Client: The target is the AIG1-type G domain of human GTPase IMAP family member 8: MSELRLLLLGKCRSGKSATGNAILGKHVFKSKFSDQTVIKMCQRESWVLRERKVVVIDTPDLFSSIACAEDKQRNIQHCLELSAPSLHALLLVIAIGHFTREDEETAKGIQQVFGAEARRHIIIVFTRKDDLGDDLLQDFIEKNKPLKQLVQDYEGRYCIFNNKTNSKDEQITQVLELLRKVESLVNTNGGPYHVNFKTEGSR

The starting nanobody, numbered sequentially like the target, is: QLQLVESGGGLVQAGGSMRLSCAASGSLDNAVLGWHRQAPGKQRELVAAITVGVAFYDDSVKGRFTISRDNTKNTVYLQMNSLKVEDTAVYYCARRGLNRGGLYLYWGQGTQVTVSS

Backbone model:
């Protein structure tokens, strides 16, 4: 049984944990809307989705301007530990209508932590699809120059999630569409992203 | 437009097996494909769905049904084992997608499966 290993990244309130729960089809990550960070450490969970094991790693906001440098470093180290030896995709979660400088800083931080090569393994997951109403996501992207550039930097790899949907068909379909994109990406890249992790340098 | 044609339905005794086929008029390439069923007097419900390498099954059919696809034949299959009277329904093949308006489905015409006790 081959596995798919997915890392969730994104700023606070991007819908990261809700996306992880949707992917796994169960409620294992805390997804509470509040003024404070819901999770304070990385968490890895897995589920066998029929013939495929799916591993999801949820993270706190690794690049928060509020957290102290020591906490950020510890969380980054833990993220790398849980991600080793490899990731089939890094999922950058962005809430529709809430794209800000914090999302841009998150993208920069990912490159600093995982290196420029990780860019080839990133898929954007847009959450809060319900906030689009009748608008097209593509038009939303085109009207926001920094977002357009970010999408271009990841070669147009994105998908959309409605984490509030009550439609079981939509819940299942959006996850299967994401996993298809992950499988296609791994094939195009000739394999997963290999995580460089060394315990000797953790301090 | 992509056309979907189901076949393989019919009458089977409880405990038996049956394989449904869904032939597509064009490539199945990036589509999520599924089988739905509609029992008499009930709403149409999702039974199974598949991407290239990942399948989903409704709890009522787990361990008994297997969905698969053959891209060289542009065909999706539903292998149904250990059939129960409750599995009696019209089974529909669907191409499943998402757009700005949500879930988007193309349906086949359906094939009847009748399970007798």
């Amino acid at each position: 049984m081959s596995e798919l290993r997915l890392l969730l990244l994104g700023k606070c309130r991007s819908g990261k944990s809700a996306t992880g729960n949707a992917i796994l089809g169960k409620h294992v990550f805390k997804s509470k809307f509040s003024d404070q960070t819901v999770i304070k450490m990385c968490q890895r969970e897995s589920w066998v989705l029929r013939e495929r094991k799916v591993v999801v790693i949820d993270t706190p906001d690794l690049f928060s301007s509020i957290a102290c440098a020591e906490d950020k470093q510890r969380n980054i180290q833990h993220c790398l530990e849980l991600s080793a030896p490899s990731l089939h995709a890094l999922l950058l979660v962005i809430a529709i209508g809430h794209f800000t400088r914090e999302d841009e800083e998150t993208a920069k931080g990912i490159q600093q932590v995982f290196g420029a090569e990780a860019r080839r393994h990133i898929i954007i997951v847009f959450t809060r699809k319900d906030d689009l109403g009748d608008d097209l996501l593509q038009d939303f992207i085109e009207k926001n120059k920094p977002l357009k550039q970010l999408v271009q930097d990841y070669e147009g790899r994105y998908c959309i999630f409605n984490n509030k949907t009550n439609s079981k068909d939509e819940q299942i379909t959006q996850v299967l569409e994401l996993l298809r994109k992950v499988e296609s990406l791994v094939n195009t890249n000739g394999g997963p992203y290999h995580v460089n992790f060394k315990t000797e340098g953790s301090r | 437009q992509l056309q979907l044609v189901e076949s393989g339905g019919g009458l089977v005794q409880a405990g038996g097996s049956m394989r449904l086929s869904c032939a597509a008029s064009g490539s199945l390439d990036n589509a999520v494909l599924g089988w739905h069923r509609q029992a008499p007097g009930k709403q149409r419900e999702l039974v199974a769905a598949i991407t290239v390498g990942v399948a989903f099954y409704d709890d009522s059919v787990k361990g008994r049904f297997t969905i698969s696809r053959d891209n060289t034949k542009n065909t999706v299959y539903l292998q149904m084992n250990s059939l129960k009277v409750e599995d009696t329904a019209v089974y529909y093949c669907a191409r499943r997608g998402l757009n700005r308006g949500g879930l988007y489905l193309y349906w086949g015409q359906g094939t009847q499966v009748t399970v007798s006790s």

Consultant: All structures and binding effects here are inferred by computation, not observed.

Client: In the first trial, is the N99W and R100Q variant expected to keep, gain or lose binding?

Consultant: Likely to lose it. These CDR3 substitutions add a large aromatic ring and remove a positive charge. Neither design can be placed reliably on the target, so contacts cannot explain the loss. The starting design remains the baseline.

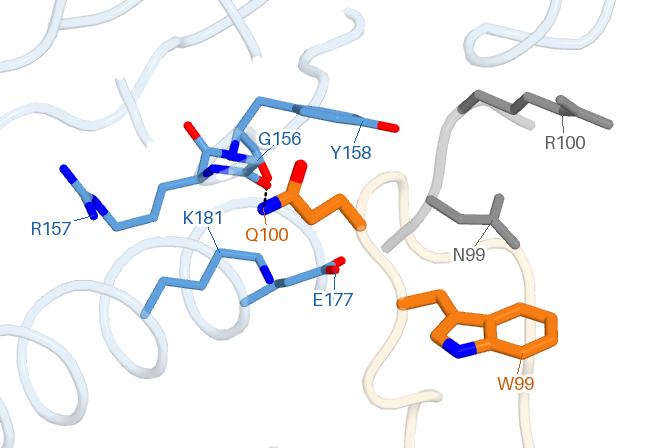
N99W and R100Q near target Arg157, Tyr158 and Glu177, with the old binder laid onto the new pose, old side chains gray, new ones orange and target residues blue. These views use one predicted model apiece and draw its polar contacts as dashes; the description keeps to bonds found in a majority of the models.

Client: Are G53D and F56Y deleterious to binding?

Consultant: Yes, they are predicted to be. CDR2 trades a flexible glycine for an acid and gains a hydroxyl on its aromatic ring. The binding arrangement is still uncertain, and neither substitution can be blamed alone.

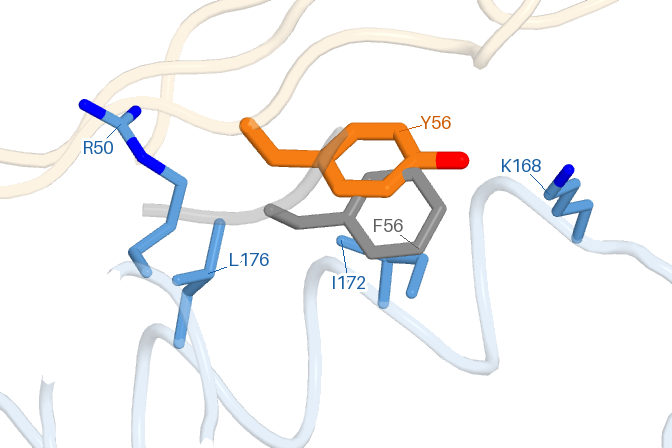
F56Y with target Arg50, Lys168, Ile172 and Leu176.

Client: Does the F56M and Y57D variant hold the target more tightly?

Consultant: Seemingly yes, and the model now settles on a pose where none was reliable before. In CDR2, Met56 lies against target Ile172, Val175 and Leu176, while Asp57 just grazes that isoleucine. Flexible, nonpolar methionine plausibly suits this hydrophobic helix face, though removing the binder's tyrosine may matter too. Both substitutions enter the baseline.

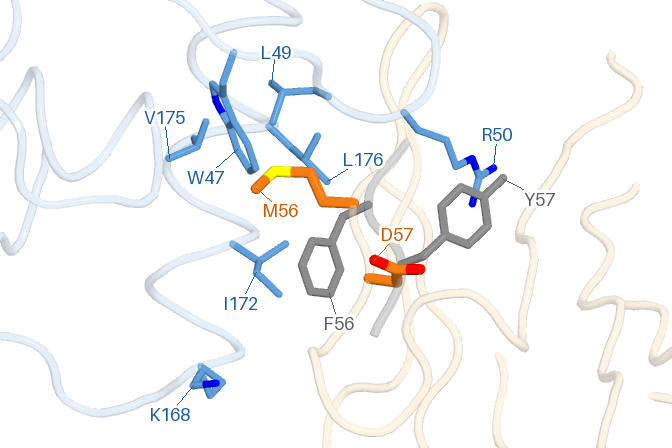
F56M and Y57D with target Arg50, Ile172, Val175 and Leu176.

Client: Is the A49Y and G101Y variant stronger or weaker than that baseline?

Consultant: Far weaker, by prediction. Previously, CDR2 Ala49 only brushes target Ile172 and Leu176, and CDR3 Gly101 brushes target Lys129. With two tyrosines there is no longer a dependable pose. The added bulk may be hard to accommodate, but no contacts are available to confirm that.

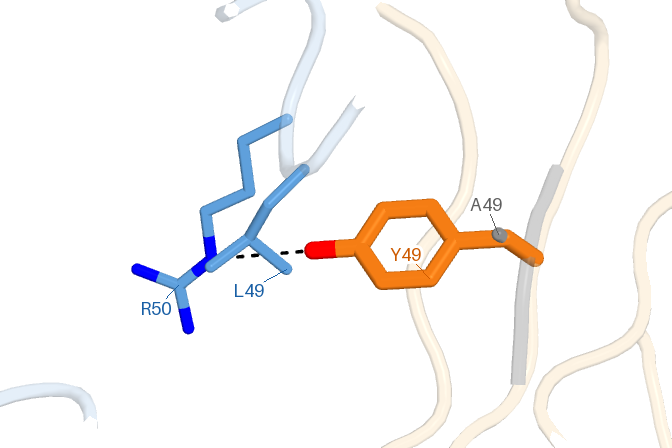
A49Y near target Leu49 and Arg50, with the old binder laid onto the new pose.

Client: V54F with R96M would impair recognition of the target. True?

Consultant: Not true; predicted recognition improves greatly. CDR2 Val54 contacts target Leu49, Arg52, Leu176 and Leu179. Phenylalanine keeps all but Leu176 and reaches target Leu4, apparently filling a largely hydrophobic site between strands and helix.

In CDR3, Arg96 forms a salt bridge with target Asp169 and a hydrogen bond to Thr173. Methionine gives up both bonds but rests against the same residues. Binder His36 replaces Tyr104 as a hydrogen-bond partner of target Asp169, binder Asn30 bonds to target Arg180, and binder Leu98 leaves that arginine for target Thr173. The credit belongs to the pair, and both carry forward.

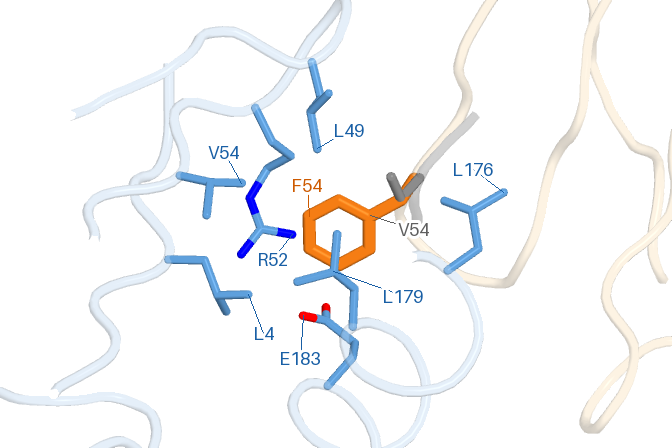
V54F with target Leu4, Leu49, Arg52 and Leu179.

Client: Should I expect L98H with L103Q to keep, gain or lose binding?

Consultant: Expect a large loss. Both CDR3 leucines lie along the target helix, Leu98 against its Thr173 and Gln174, and Leu103 against its Asp169, Glu170 and Thr173. After substitution the pose shifts: binder His98 hydrogen-bonds to target Arg180, and binder Gln103 finds no lasting partner. The leucines probably steady the loop by covering the carbon portions of those polar side chains.

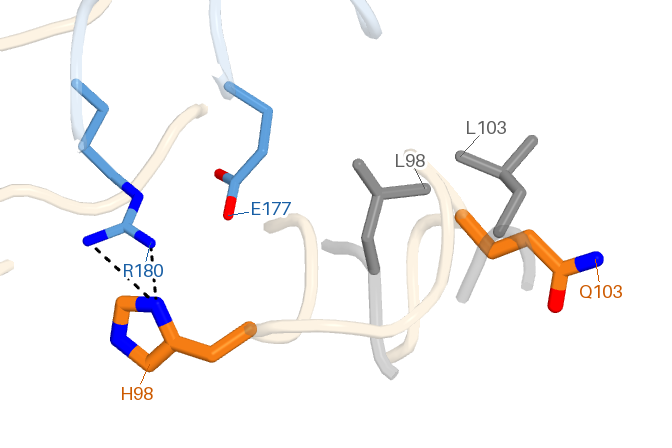
L98H and L103Q near target Glu177 and Arg180, with the old binder laid onto the new pose.

Client: Is T51L with G102R deleterious?

Consultant: Yes, in the model. CDR2 Leu51 touches target Leu176 and Arg180 just as threonine does. CDR3 Arg102, like the glycine, only skims target Lys129, adding a glancing contact with Gly133. Binder Val32 loses target Glu177, although other contacts appear. Placing arginine near a lysine may be unfavorable, but the contacts give no clear cause.

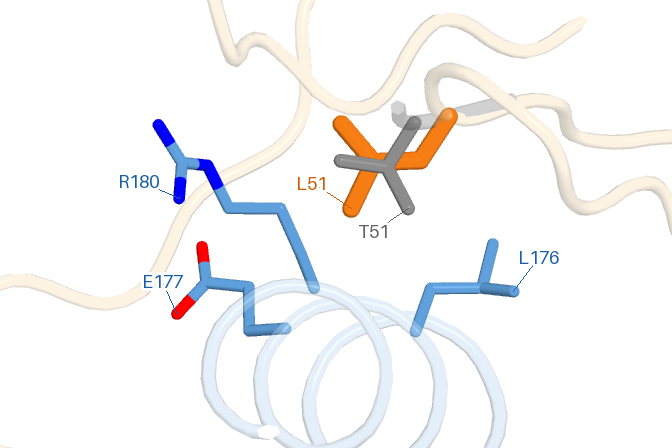
T51L with target Leu176, Glu177 and Arg180.

Client: Does the V32R and M56V variant grip more tightly?

Consultant: Seemingly not; its modelled grip loosens sharply. CDR1 Val32 sits against target Leu176 and Glu177. Arginine adds a salt bridge to that glutamate and reaches target Thr173, but brings its positive charge close to target Arg180. Binder Val56 retains methionine's contacts with target Leu49, Ile172 and Leu176 and adds Trp47. Repulsion or crowding may outweigh the salt bridge, though the valine could contribute to the loss.

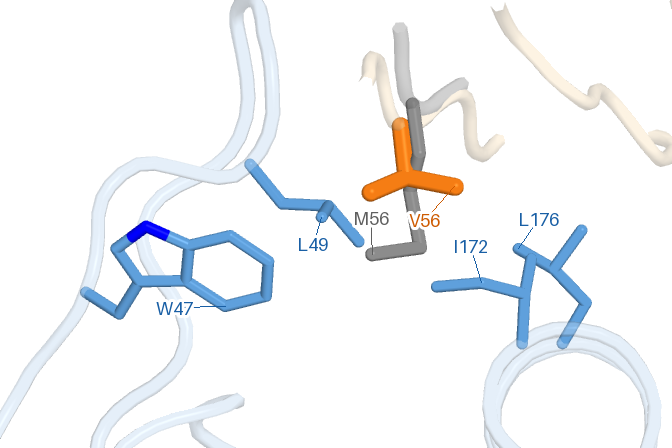
M56V with target Trp47, Leu49, Ile172 and Leu176.

Client: Is the A55M and L98Y variant stronger or weaker than the baseline?

Consultant: Neither; it is predicted to be about on par. CDR2 Met55 leans on target Arg50, which alanine hardly reaches. Binder Tyr98 keeps target Gln174, trades Thr173 for Ile160 and hydrogen-bonds to Glu170. Meanwhile, binder Ile67 loses its backbone bond to target Arg50, and binder Met96 leaves target Asp169. Gains and losses seem to cancel, so the baseline stays.

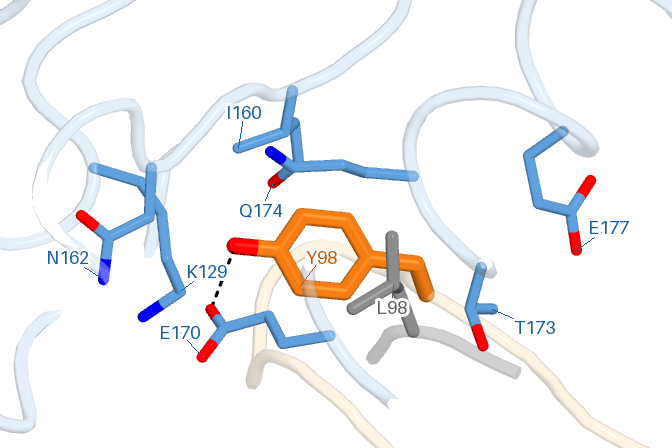
L98Y with target Ile160, Glu170, Thr173 and Gln174.

Client: V32A with I50M would impair recognition. True?

Consultant: True, according to the prediction. Binder Ala32 scarcely reaches target Leu176 and Glu177, where valine fits closely. CDR2 position 50 stays at the fringe of target Leu176 with either side chain, and binder Met56 loses that leucine. Thinner coverage of this patch is a reasonable explanation.

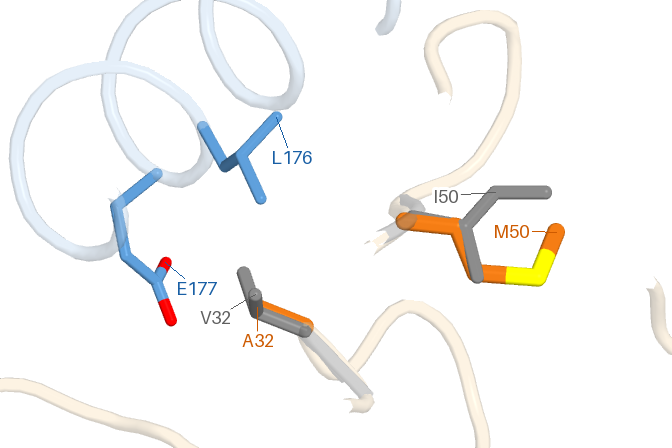
V32A and I50M with target Leu176 and Glu177.

Client: Is the T51Q and D58E variant expected to keep, gain or lose binding?

Consultant: Likely to lose it. Binder Gln51 retains target Leu176 and Arg180 and adds a hydrogen bond to the leucine's backbone. CDR2 Glu58 preserves aspartate's salt bridge with target Lys168. Those contacts do not explain the loss. The longer side chains may disturb their neighbors, since binder Asn30 loses its bond to target Arg180 and binder Val32 loses target Glu177.

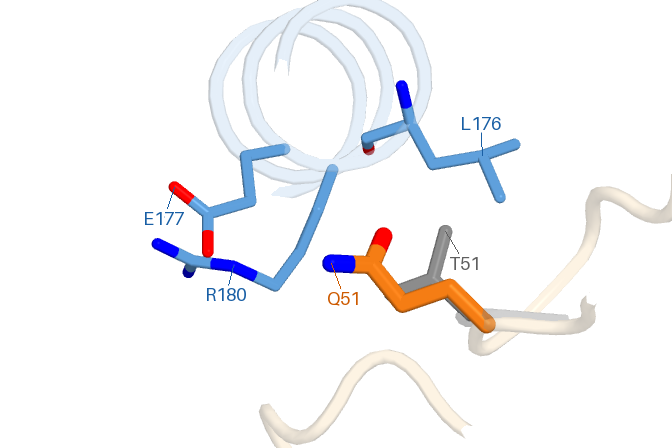
T51Q with target Leu176, Glu177 and Arg180.

Client: Are V32K and L105R deleterious?

Consultant: Yes, severely so in the prediction. In the baseline, binder Val32 meets target Leu176 and Glu177, and CDR3 Leu105 lightly touches target Asp169. Positive charges might look complementary to those acids, yet the variant has no trustworthy pose. As with V32R, a long cation may fit poorly in valine's place, though neither trial isolates that effect.

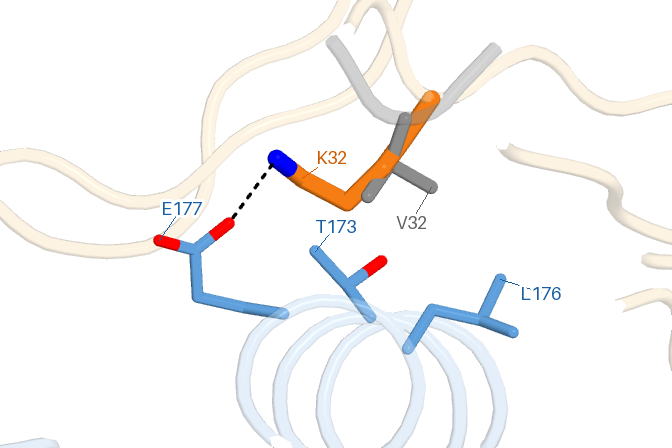
V32K with target Thr173, Leu176 and Glu177.

Client: Does A49Y, this time with G101S, tighten the hold?

Consultant: Seemingly not; the computed hold loosens. Binder Tyr49 presses against target Ile172 and Leu176, which alanine only brushes, while binder Ser101 loses glycine's faint touch on target Lys129. Binder Met56 loses target Ile172, and target Arg180 loses its bond with binder Asn30 and its contact with Thr51. The tyrosine may displace useful packing, which would fit both trials containing it.

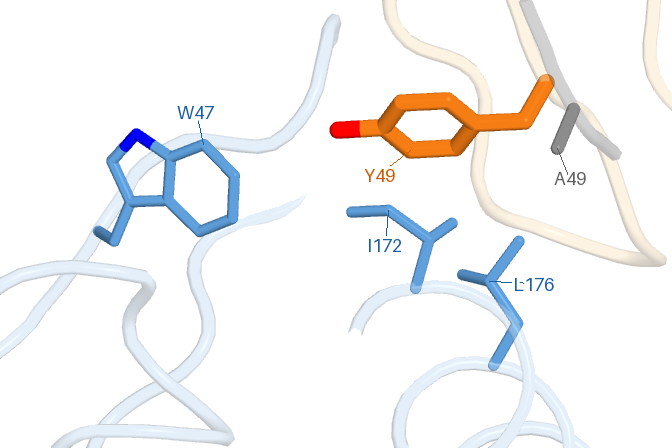
A49Y with target Trp47, Ile172 and Leu176.

Client: Is the D29E and V32S variant a stronger or weaker binder?

Consultant: Weaker, as modelled. Either acid at CDR1 position 29 makes only marginal contact with target Arg180. Binder Ser32 hydrogen-bonds to target Glu177 but gives up valine's packing against it and Leu176. That bond seems a poor exchange for a close nonpolar fit.

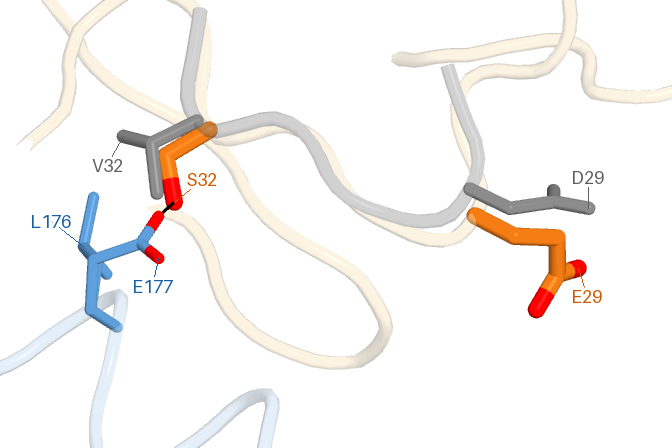
V32S and D29E with target Leu176 and Glu177.

Client: T51N with M56Y would impair recognition. True?

Consultant: Not true; recognition is predicted to improve. Binder Asn51 exchanges threonine's packing against target Leu176 and Arg180 for a hydrogen bond to the leucine's backbone. Binder Tyr56 keeps target Ile172, leaves Leu49 and Leu176, and lies against Lys168, whose long side chain can suit an aromatic ring. Binder Asp58 loses its salt bridge to that lysine, and binder Asn30 now rests on target Arg180 without bonding.

Glutamine at binder position 51 makes the same backbone bond in a losing variant, so that bond alone may not explain the gain. Both substitutions join the baseline.

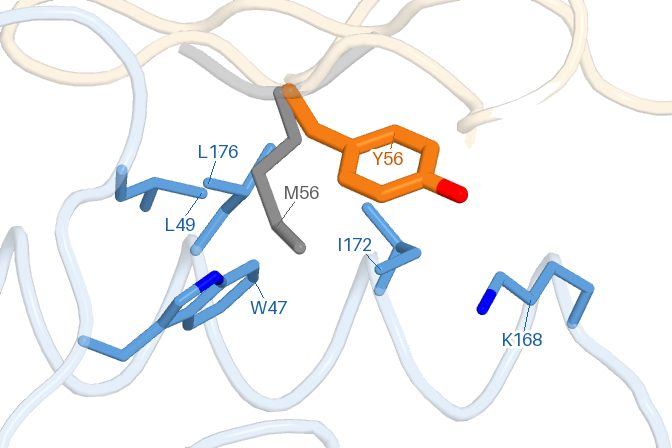
M56Y with target Leu49, Lys168, Ile172 and Leu176.

Client: Would D57Y with L103F keep, gain or lose binding?

Consultant: It is expected to keep about the same binding. Binder Asp57 forms a salt bridge with target Arg50 in this baseline, and tyrosine replaces that with packing. Binder Phe103 retains leucine's contacts with target Asp169 and Glu170 and adds Thr173, which binder Leu98 loses. These look like even trades, and neither is adopted.

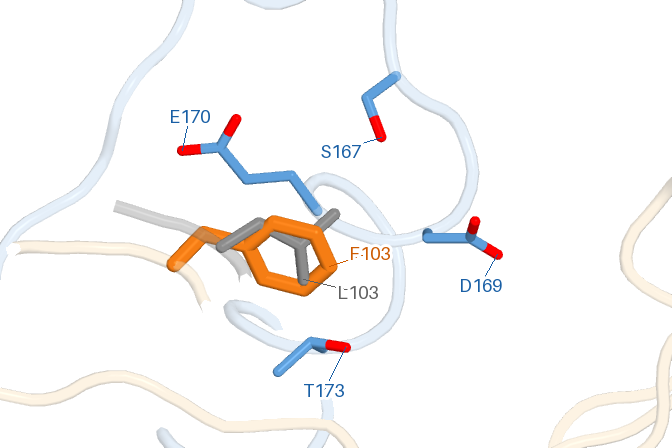
L103F with target Asp169, Glu170 and Thr173.

Client: Which design is best overall?

Consultant: The one carrying T51N, V54F, F56Y, Y57D and R96M relative to the start. It has a confidently modelled interface and is predicted to bind far better: QLQLVESGGGLVQAGGSMRLSCAASGSLDNAVLGWHRQAPGKQRELVAAINVGFAYDDDSVKGRFTISRDNTKNTVYLQMNSLKVEDTAVYYCARMGLNRGGLYLYWGQGTQVTVSS

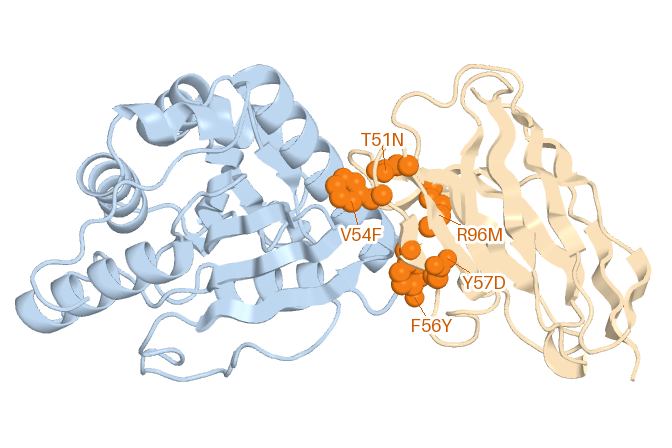
The whole final complex, with the target pale blue, the binder pale orange and side chains that differ from the start as orange spheres.

Client: What does this target want from a binder?

Consultant: The predictions favor close packing along the target helix from Lys168 to Glu183 and its neighboring strands. In CDR2, that means phenylalanine at 54 among target Leu4, Leu49 and Leu179, and methionine or tyrosine at 56 against target Ile172. Context matters: binder Tyr56 loses alongside G53D in the starting design but gains later alongside Asn51, which bonds to the target backbone. Binder Asp57 pairs with target Arg50, though that salt bridge appears replaceable.

In CDR1, they favor compact, nonpolar Val32 against target Leu176. In CDR3, they favor Met96 and leucine or aromatic side chains at 98 and 103, covering target Asp169, Glu170, Thr173 and Gln174. Framework His36 and Leu46 also meet that target aspartate.

They disfavor variants with smaller or positively charged residues at binder position 32, tyrosine at 49, or histidine and glutamine together at 98 and 103. Because every trial pairs substitutions, these preferences remain inferences, but a new hydrogen bond or salt bridge repeatedly fails to improve predicted binding when nearby packing suffers.